Mutating a nanobody against a YprB ribonuclease H-like protein

The binder covers a patch of loops and neighbouring helices on the target, where positively charged side chains lie among aromatic and polar ones. The target is a YprB ribonuclease H-like domain-containing protein from the Microgenomates group, possibly just one domain of it. The binder is a nanobody (VHH) of 118 residues.

Target sequence: MRAPVIFDIETKKTFREAPNHRDLGISVVGAYDYNTNTYHTFLEKELGELFVLLENASVVIGYNSDGFDLPVLQSYYPGDVTQFKSFDILADIKRILGRRISLDEVVKATLGEGKSGNGLQAITYYRKGMWEELKKYCLDDVRLTKELFDFGVRERKIFYNTPAGQRFMTVSWDSHMNNTSSNDISLTLPF

Starting nanobody: QVQLVEYGGGSVQAGGYLRLSCVASGSILDDYDMGWYRQAPGKERELVASITYSGSTKYADSVKGRFTISRDNAKNTVYLQMNSLKPEDTAVYYCAAIDDDYYYKDYWGQGTQVTVSS

Predicted structure:
């Protein structure tokens, strides 16, 4: 039985240093596999194993993954990353709200817990060869993304802040966990 | 195309005030935390103040109590009110939209000169 996979990519470079996703390079990928309930990391030389995991997923899930992670992955993946069945949590938030919200902001509002670092700090870990810190940062982002997704599945809402105070939005993410009913996913995603 | 344009720079005496404004094209203020940065000759560019969509602010220690950042999302404009100016505040001031997680490109204005004479 195929299950979702949550993933997050850390890069070697930022857009301050390179103009396109394809030029950023991958330092590490973190993933959570719902089929085994385990976390994984994949270094650049191990991406073949990541590709097998993603190809066997019922859906690949991330935060801005359609806009960032999949485009970055494309320069390594011999197939077409747009053929993955994908659920981008940020894309769904933007569809509902009309603006984007950072992962840090939404997990603070929804889970009461923020990120311990940022993407620029991860670049620093990579450059200094601090591989264990880099992996831990990446897996912490995967964990927060997973916990946000689980919350949305369970509670059918997530929270966010505005100048006027905290608000919520209704979400329908439970269909991603149902192998026999994916029609809600098709109806809520852009074609 | 995203553009940030600064206004309001100039020369003032120490103890004076200036108000900078940054007008953004498009809806960039909805998607970014906005900031003011400055660069004095021979120094690195430094954060002066930043403001989130929800209105949370941060300030450099050197400007706390003297400078106030604000935003008007309906006008796509960010302001920096600069009071009790000192010669040390002399710099080129830049408006910027910066993503700390680098998922998105940064945007910078051309800069506006602020000169504070003693």
């Amino acid at each position: 039985m195929r299950a979702p996979v949550i993933f997050d990519i850390e890069t070697k470079k930022t857009f301050r240093e390179a103009p396109n996703h394809r030029d950023l390079g991958i330092s590490v990928v973190g993933a959570y596999d719902y089929n085994t309930n385990t976390y994984h990391t994949f270094l650049e030389k191990e991406l073949g194993e990541l590709f097998v995991l993603l190809e066997n997923a019922s859906v690949v899930i991330g935060y801005n993954s359609d806009g960032f992670d999949l485009p970055v992955l494309q320069s390594y993946y011999p197939g077409d990353v747009t053929q993955f069945k994908s659920f981008d949590i940020l894309a769904d938030i933007k569809r509902i709200l009309g603006r984007r919200i950072s992962l840090d902001e939404v997990v603070k509002a929804t889970l009461g817990e923020g990120k311990s670092g940022n993407g620029l700090q991860a670049i620093t870990y990579y450059r200094k060869g601090m591989w264990e810190e880099l992996k831990k940062y990446c897996l912490d982002d995967v964990r927060l993304t997973k916990e946000l997704f689980d919350f949305g599945v369970r509670e059918r809402k997530i929270f966010y802040n505005t100048p006027a105070g905290q608000r919520f939005m209704t979400v329908s993410w439970d269909s991603h966990m149902n192998n026999t009913s994916s029609n809600d996913i098709s109806l809520t995603l852009p074609f | 195309q995203v553009q940030l344009v600064e206004y309001g720079g100039g020369s003032v005496q120490a103890g004076g005030y200036l108000r900078l404004s940054c007008v953004a094209s498009g809806s960039i203020l909805d998607d970014y935390d906005m900031g003011w940065y400055r660069q004095a000759p021979g120094k690195e560019r430094e954060l002066v103040a930043s403001i989130t969509y929800s209105g949370s602010t941060k300030y450099a220690d050197s400007v706390k109590g003297r400078f106030t950042i604000s935003r008007d999302n309906a006008k796509n404009t960010v302001y920096l009110q600069m009071n009790s100016l000192k010669p040390e505040d002399t710099a080129v001031y830049y408006c910027a939209a910066i993503d700390d997680d680098y998922y998105y490109k940064d945007y910078w204005g051309q800069g506006t000169q602020v000169t504070v004479s003693s």

Every structure and effect on binding here is computed from a prediction of the interface, not measured. Numbering runs sequentially along each chain, without an antibody scheme. Mutations are always in the binder, and each trial is compared with the working design, the best so far.

1. How do D31N in CDR1 and S54Y in CDR2 together affect recognition of the target? Result: Predicted recognition suffers greatly. Binder D31 lies against target R100, with hydrogen bonds involving both backbones, while binder S54 touches target T162. The variant has no reliable placement. Losing a negative charge beside arginine could hurt, as could crowding from tyrosine, but the effects cannot be separated.

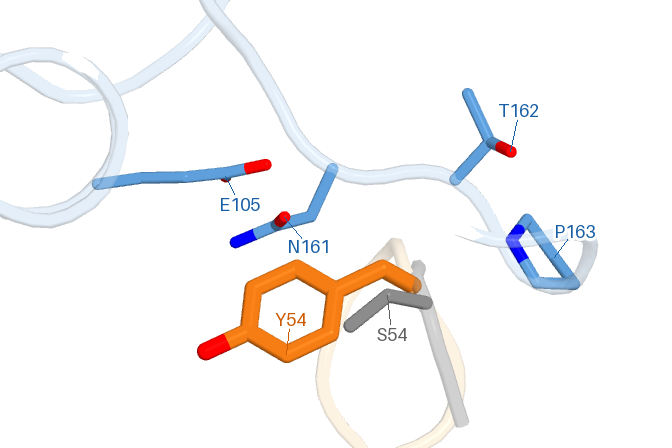
S54Y, overlaid on the earlier pose near target N161, T162 and P163, with the old side chain gray, the new one orange and target residues blue. In every panel, a dashed line is a polar contact in that particular model; only those that persist from model to model count as bonds in the text.

2. Is it true that D31T, paired with D106F in CDR3, would impair recognition? Result: True, and severely, in the prediction. Binder D31 meets target R100, and binder D106 forms a salt bridge with target R16. Both mutations remove an acid beside an arginine, which plausibly explains why no dependable complex emerges, though either could be responsible.

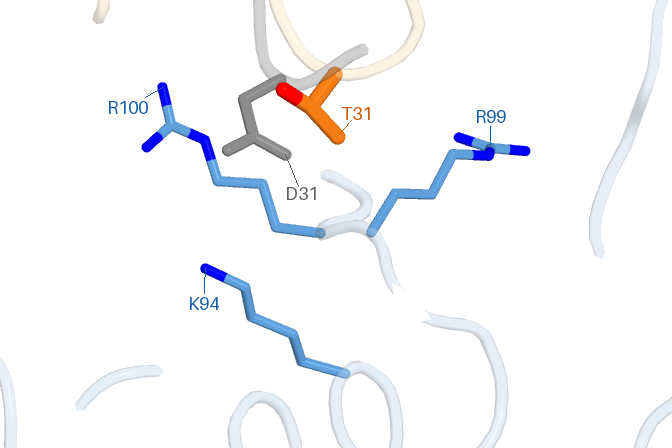
D31T, overlaid on the earlier pose near target K94, R99 and R100.

3. What does Y104M in CDR3 do to binding? Result: It greatly weakens predicted binding. Binder Y104 hydrogen-bonds to target N64 and rests against both N64 and R100. Methionine offers neither a hydroxyl nor a flat ring, which may be why the variant's position becomes uncertain.

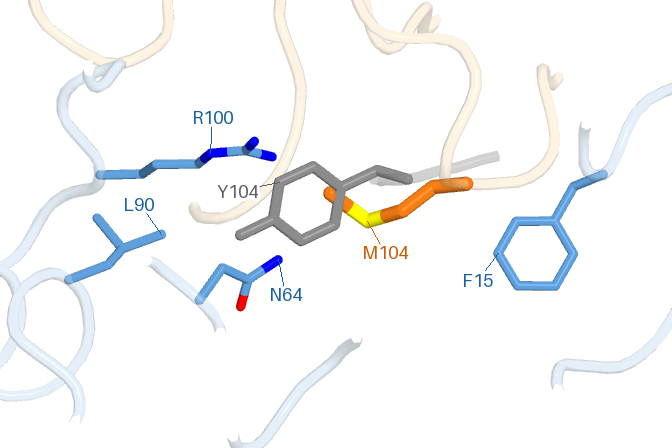
Y104M with target F15, N64, L90 and R100.

4. How would you characterise the outcome of Y102F in CDR3? Result: Predicted binding is about unchanged. Binder Y102 hydrogen-bonds to target T11, including its backbone, and touches T14, F68, G119 and I123. Phenylalanine loses those bonds, keeps T14 and G119, and trades F68 and I123 for R16 and L120. Binder D101 also loses touch with target N118. The hydroxyl seems dispensable, perhaps because new packing compensates. With no clear gain, the working design keeps Y102.

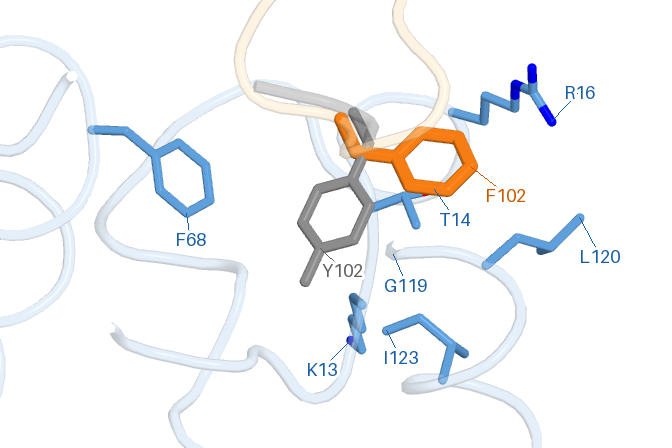
Y102F with target T14, R16, F68, G119, L120 and I123.

5. Does the Y32W variant, altered in CDR1, bind more tightly than the working design? Result: No, modelled binding is far weaker. Binder Y32 lies against target R100, and with tryptophan there the complex cannot be placed with confidence. Both rings can pair with arginine, so the problem may be the larger ring's fit.

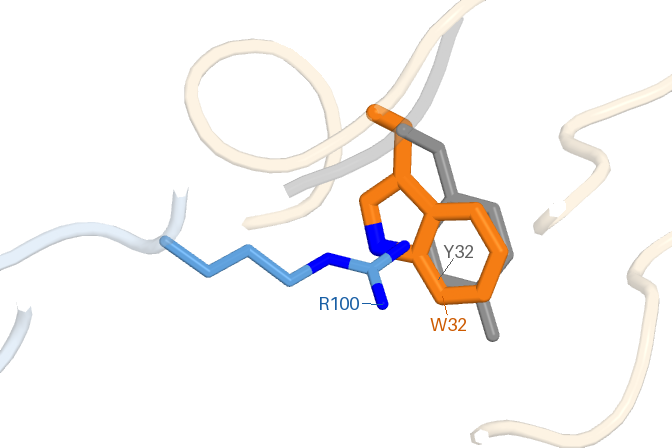
Y32W with target R100.

6. What effect does Y104V have on recognition? Result: Computed recognition drops sharply. Short, branched valine cannot reproduce the binder tyrosine's hydrogen bond to target N64 and probably cannot cover R100 as the ring does. The model finds no trustworthy arrangement.

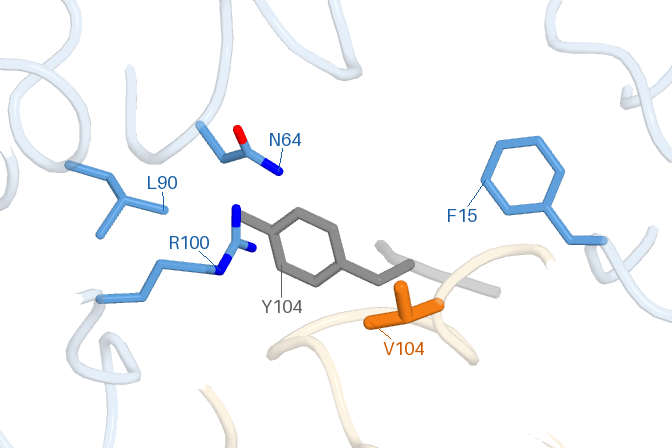
Y104V with target F15, N64, L90 and R100.

7. Would D100A and Y103F, both in CDR3, impair recognition? Result: No, recognition is predicted to improve. Binder D100 only grazes target N118, G119 and L120, and alanine only grazes S102. Binder Y103 touches target F68, whereas phenylalanine reaches Y63 and N64 as well. The binder shifts, and its D31 and D99 gain salt bridges with target R100. Binder D101 gains contact with target S102 but loses N118 and its hydrogen bond to the G119 backbone, while binder Y102 loses its bond to the target's T11 backbone. Broader aromatic packing and better charge pairing likely outweigh these losses, though neither mutation can be credited alone. Both enter the working design.

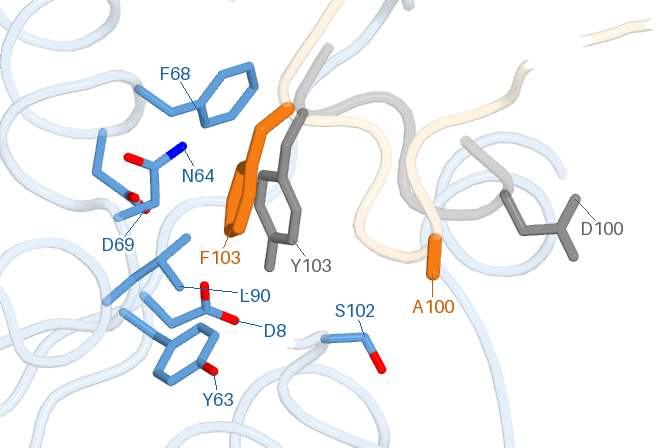
Y103F and D100A with target Y63, N64, F68 and S102.

8. What happens to binding with D99T in CDR3? Result: It is predicted to weaken greatly. Binder D99 now forms a salt bridge with target R100, which neutral threonine cannot do. The variant has no convincing pose, suggesting that this charge pair helps hold the loop in place.

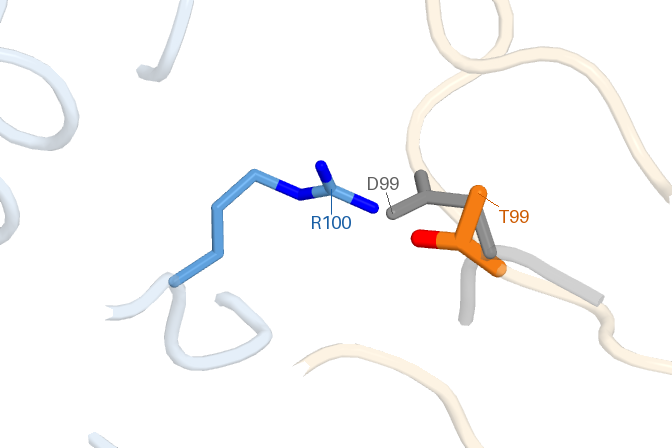
D99T, overlaid on the earlier pose beside target R100.

9. How would you describe binding with Y53I in CDR2 plus Y104H? Result: It is heavily impaired in the model. Binder Y53 rests on target R99 and P163, while binder Y104 still bonds to target N64 and lies against R100. Isoleucine gives up a ring, and histidine has a shorter reach than tyrosine. Either could account for the unresolved placement.

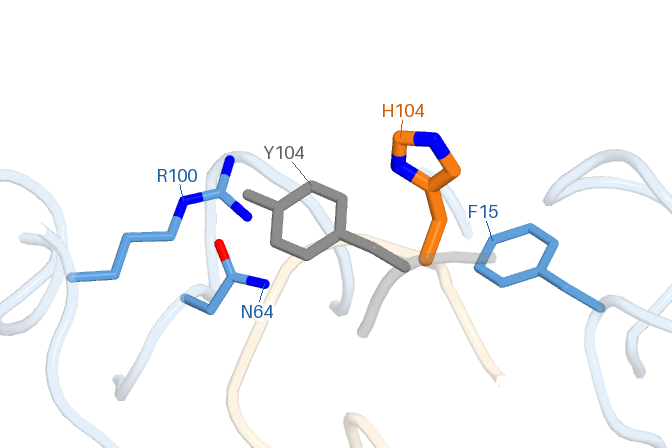
Y104H with target F15, N64 and R100.

10. Does the Y104R variant hold the target more tightly than the working design? Result: No, expected binding is much weaker, with no reliable pose. Arginine can donate hydrogen bonds, but it replaces the binder's ring beside target N64 and R100 with a flexible, positive chain. Repulsion from R100 may add to the loss of tyrosine's shape, a loss shared by the neutral replacements.

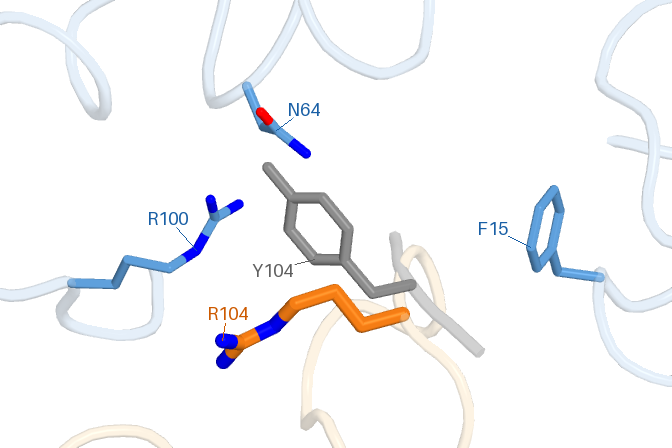
Y104R with target F15, N64 and R100.

11. How does K105L in CDR3 affect recognition? Result: Predicted recognition suffers badly. Binder K105 leans on target F15, and the leucine variant cannot be placed with certainty. Leucine ordinarily suits an aromatic neighbour, so this contact does not readily explain the result. Lysine's length or charge may matter.

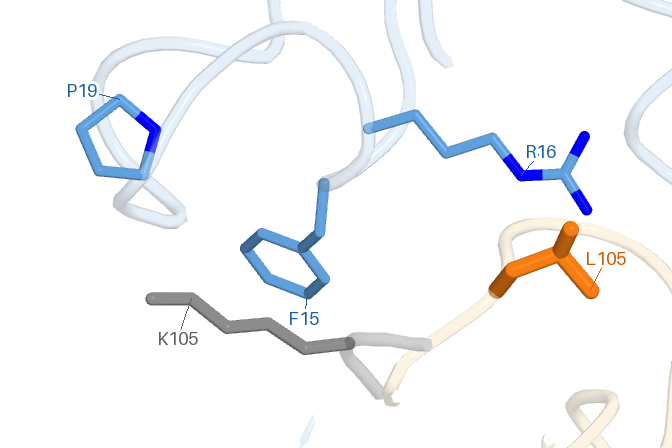
K105L, overlaid on the earlier pose near target F15, R16 and P19.

12. Is it true that F103G with D106I would impair recognition? Result: True, the computed loss is large. Glycine removes the binder ring that meets target Y63, N64 and F68, and may loosen CDR3. Isoleucine removes the binder's salt bridge to target R16. No credible complex remains, and each mutation's share is unknown.

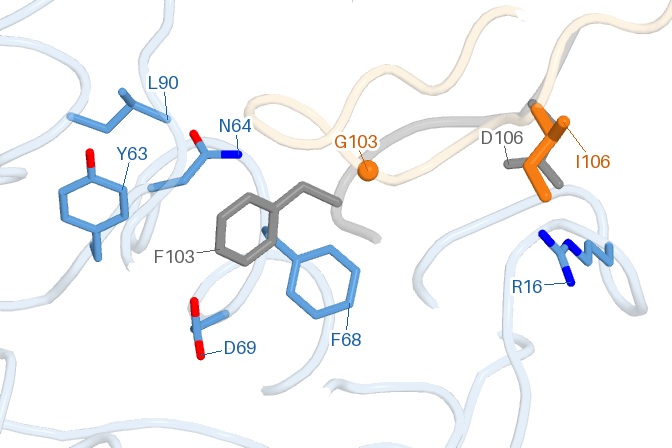
F103G and D106I, overlaid on the earlier pose near target R16, Y63, N64 and F68.

13. What does T52I in CDR2 do to binding? Result: It strengthens predicted binding. Threonine and isoleucine both make only glancing contact with target E105, so direct contact explains little. Neighbouring binder Y53 gains contact with target T162, suggesting that isoleucine helps position the loop. T52I joins the working design.

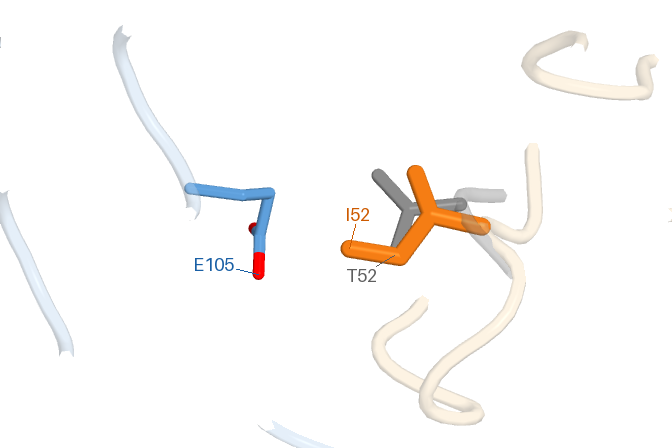
T52I with target E105.

14. How would you characterise the outcome of Y32L with Y104F? Result: Modelled binding is greatly impaired. Both binder tyrosines lie against target R100. Leucine removes one ring, while phenylalanine keeps the other but lacks the hydroxyl for bonding to target N64. The pose becomes doubtful, and either change could be the cause.

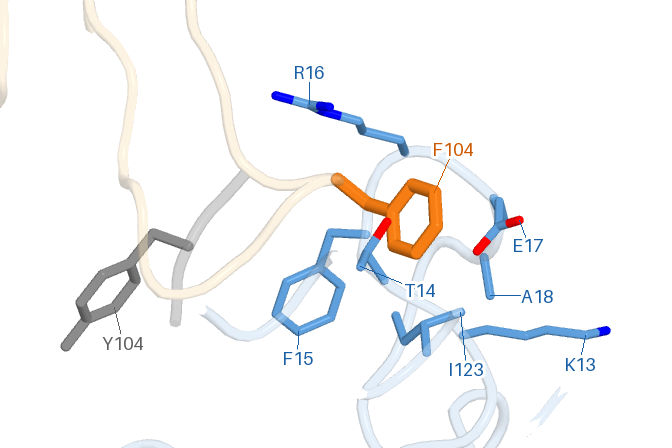
Y104F, overlaid on the earlier pose, with target T14, F15, R16 and I123.

15. Does the variant with I98E in CDR3 and Y104F bind more tightly than the working design? Result: No, predicted binding is far weaker. Binder I98 only brushes target R16. Glutamate could in principle pair with that arginine, but no dependable pose supports this. Phenylalanine again forfeits the bond to target N64. That loss may explain both Y104F outcomes, although the mutation is never tested alone.

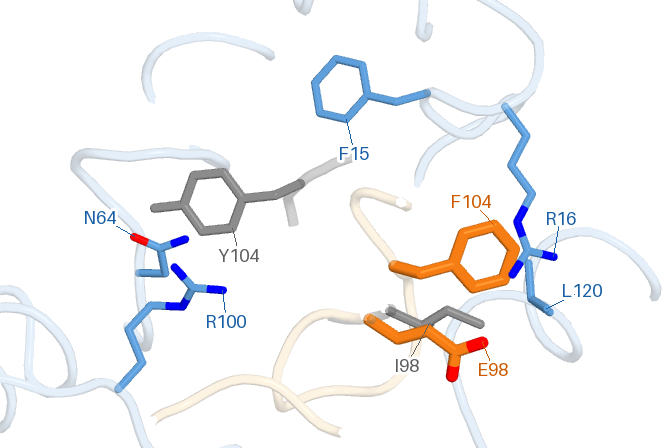
Y104F and I98E, overlaid on the earlier pose near target R16, N64 and R100.

The best design overall carries T52I, D100A and Y103F. Its interface is predicted with confidence, and its computed binding is far better than that of the starting nanobody.

Final nanobody: QVQLVEYGGGSVQAGGYLRLSCVASGSILDDYDMGWYRQAPGKERELVASIIYSGSTKYADSVKGRFTISRDNAKNTVYLQMNSLKPEDTAVYYCAAIDADYFYKDYWGQGTQVTVSS

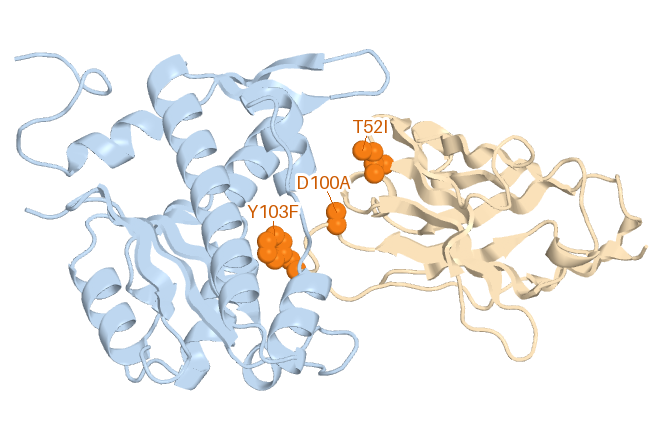
The whole final complex, with the target pale blue, the binder pale orange and side chains that differ from the start as orange spheres.

For this target, the predictions favor acids and aromatic rings gathered around its R100. Binder D31 and D99 form salt bridges with it, and Y32 and Y104 lie against it. Further acids meet the surrounding positive charges, with binder D31 also pairing with target K94, D101 with K115 and D106 with R16. Among these acids, only D99 is tested alone.

They also favor tyrosine at binder position 104, bonded to target N64, and lysine at 105, against target F15. Binder F103, together with a small A100, suits the patch formed by target Y63, N64 and F68. In CDR2, isoleucine is preferred to threonine at 52, beside a Y53 that covers target R99, T162 and P163. Binder position 102 accepts either tyrosine or phenylalanine in the starting design.

The changes to avoid, on these predictions, are neutralising the binder acids that face arginines, enlarging Y32, swapping K105 for leucine and replacing Y104.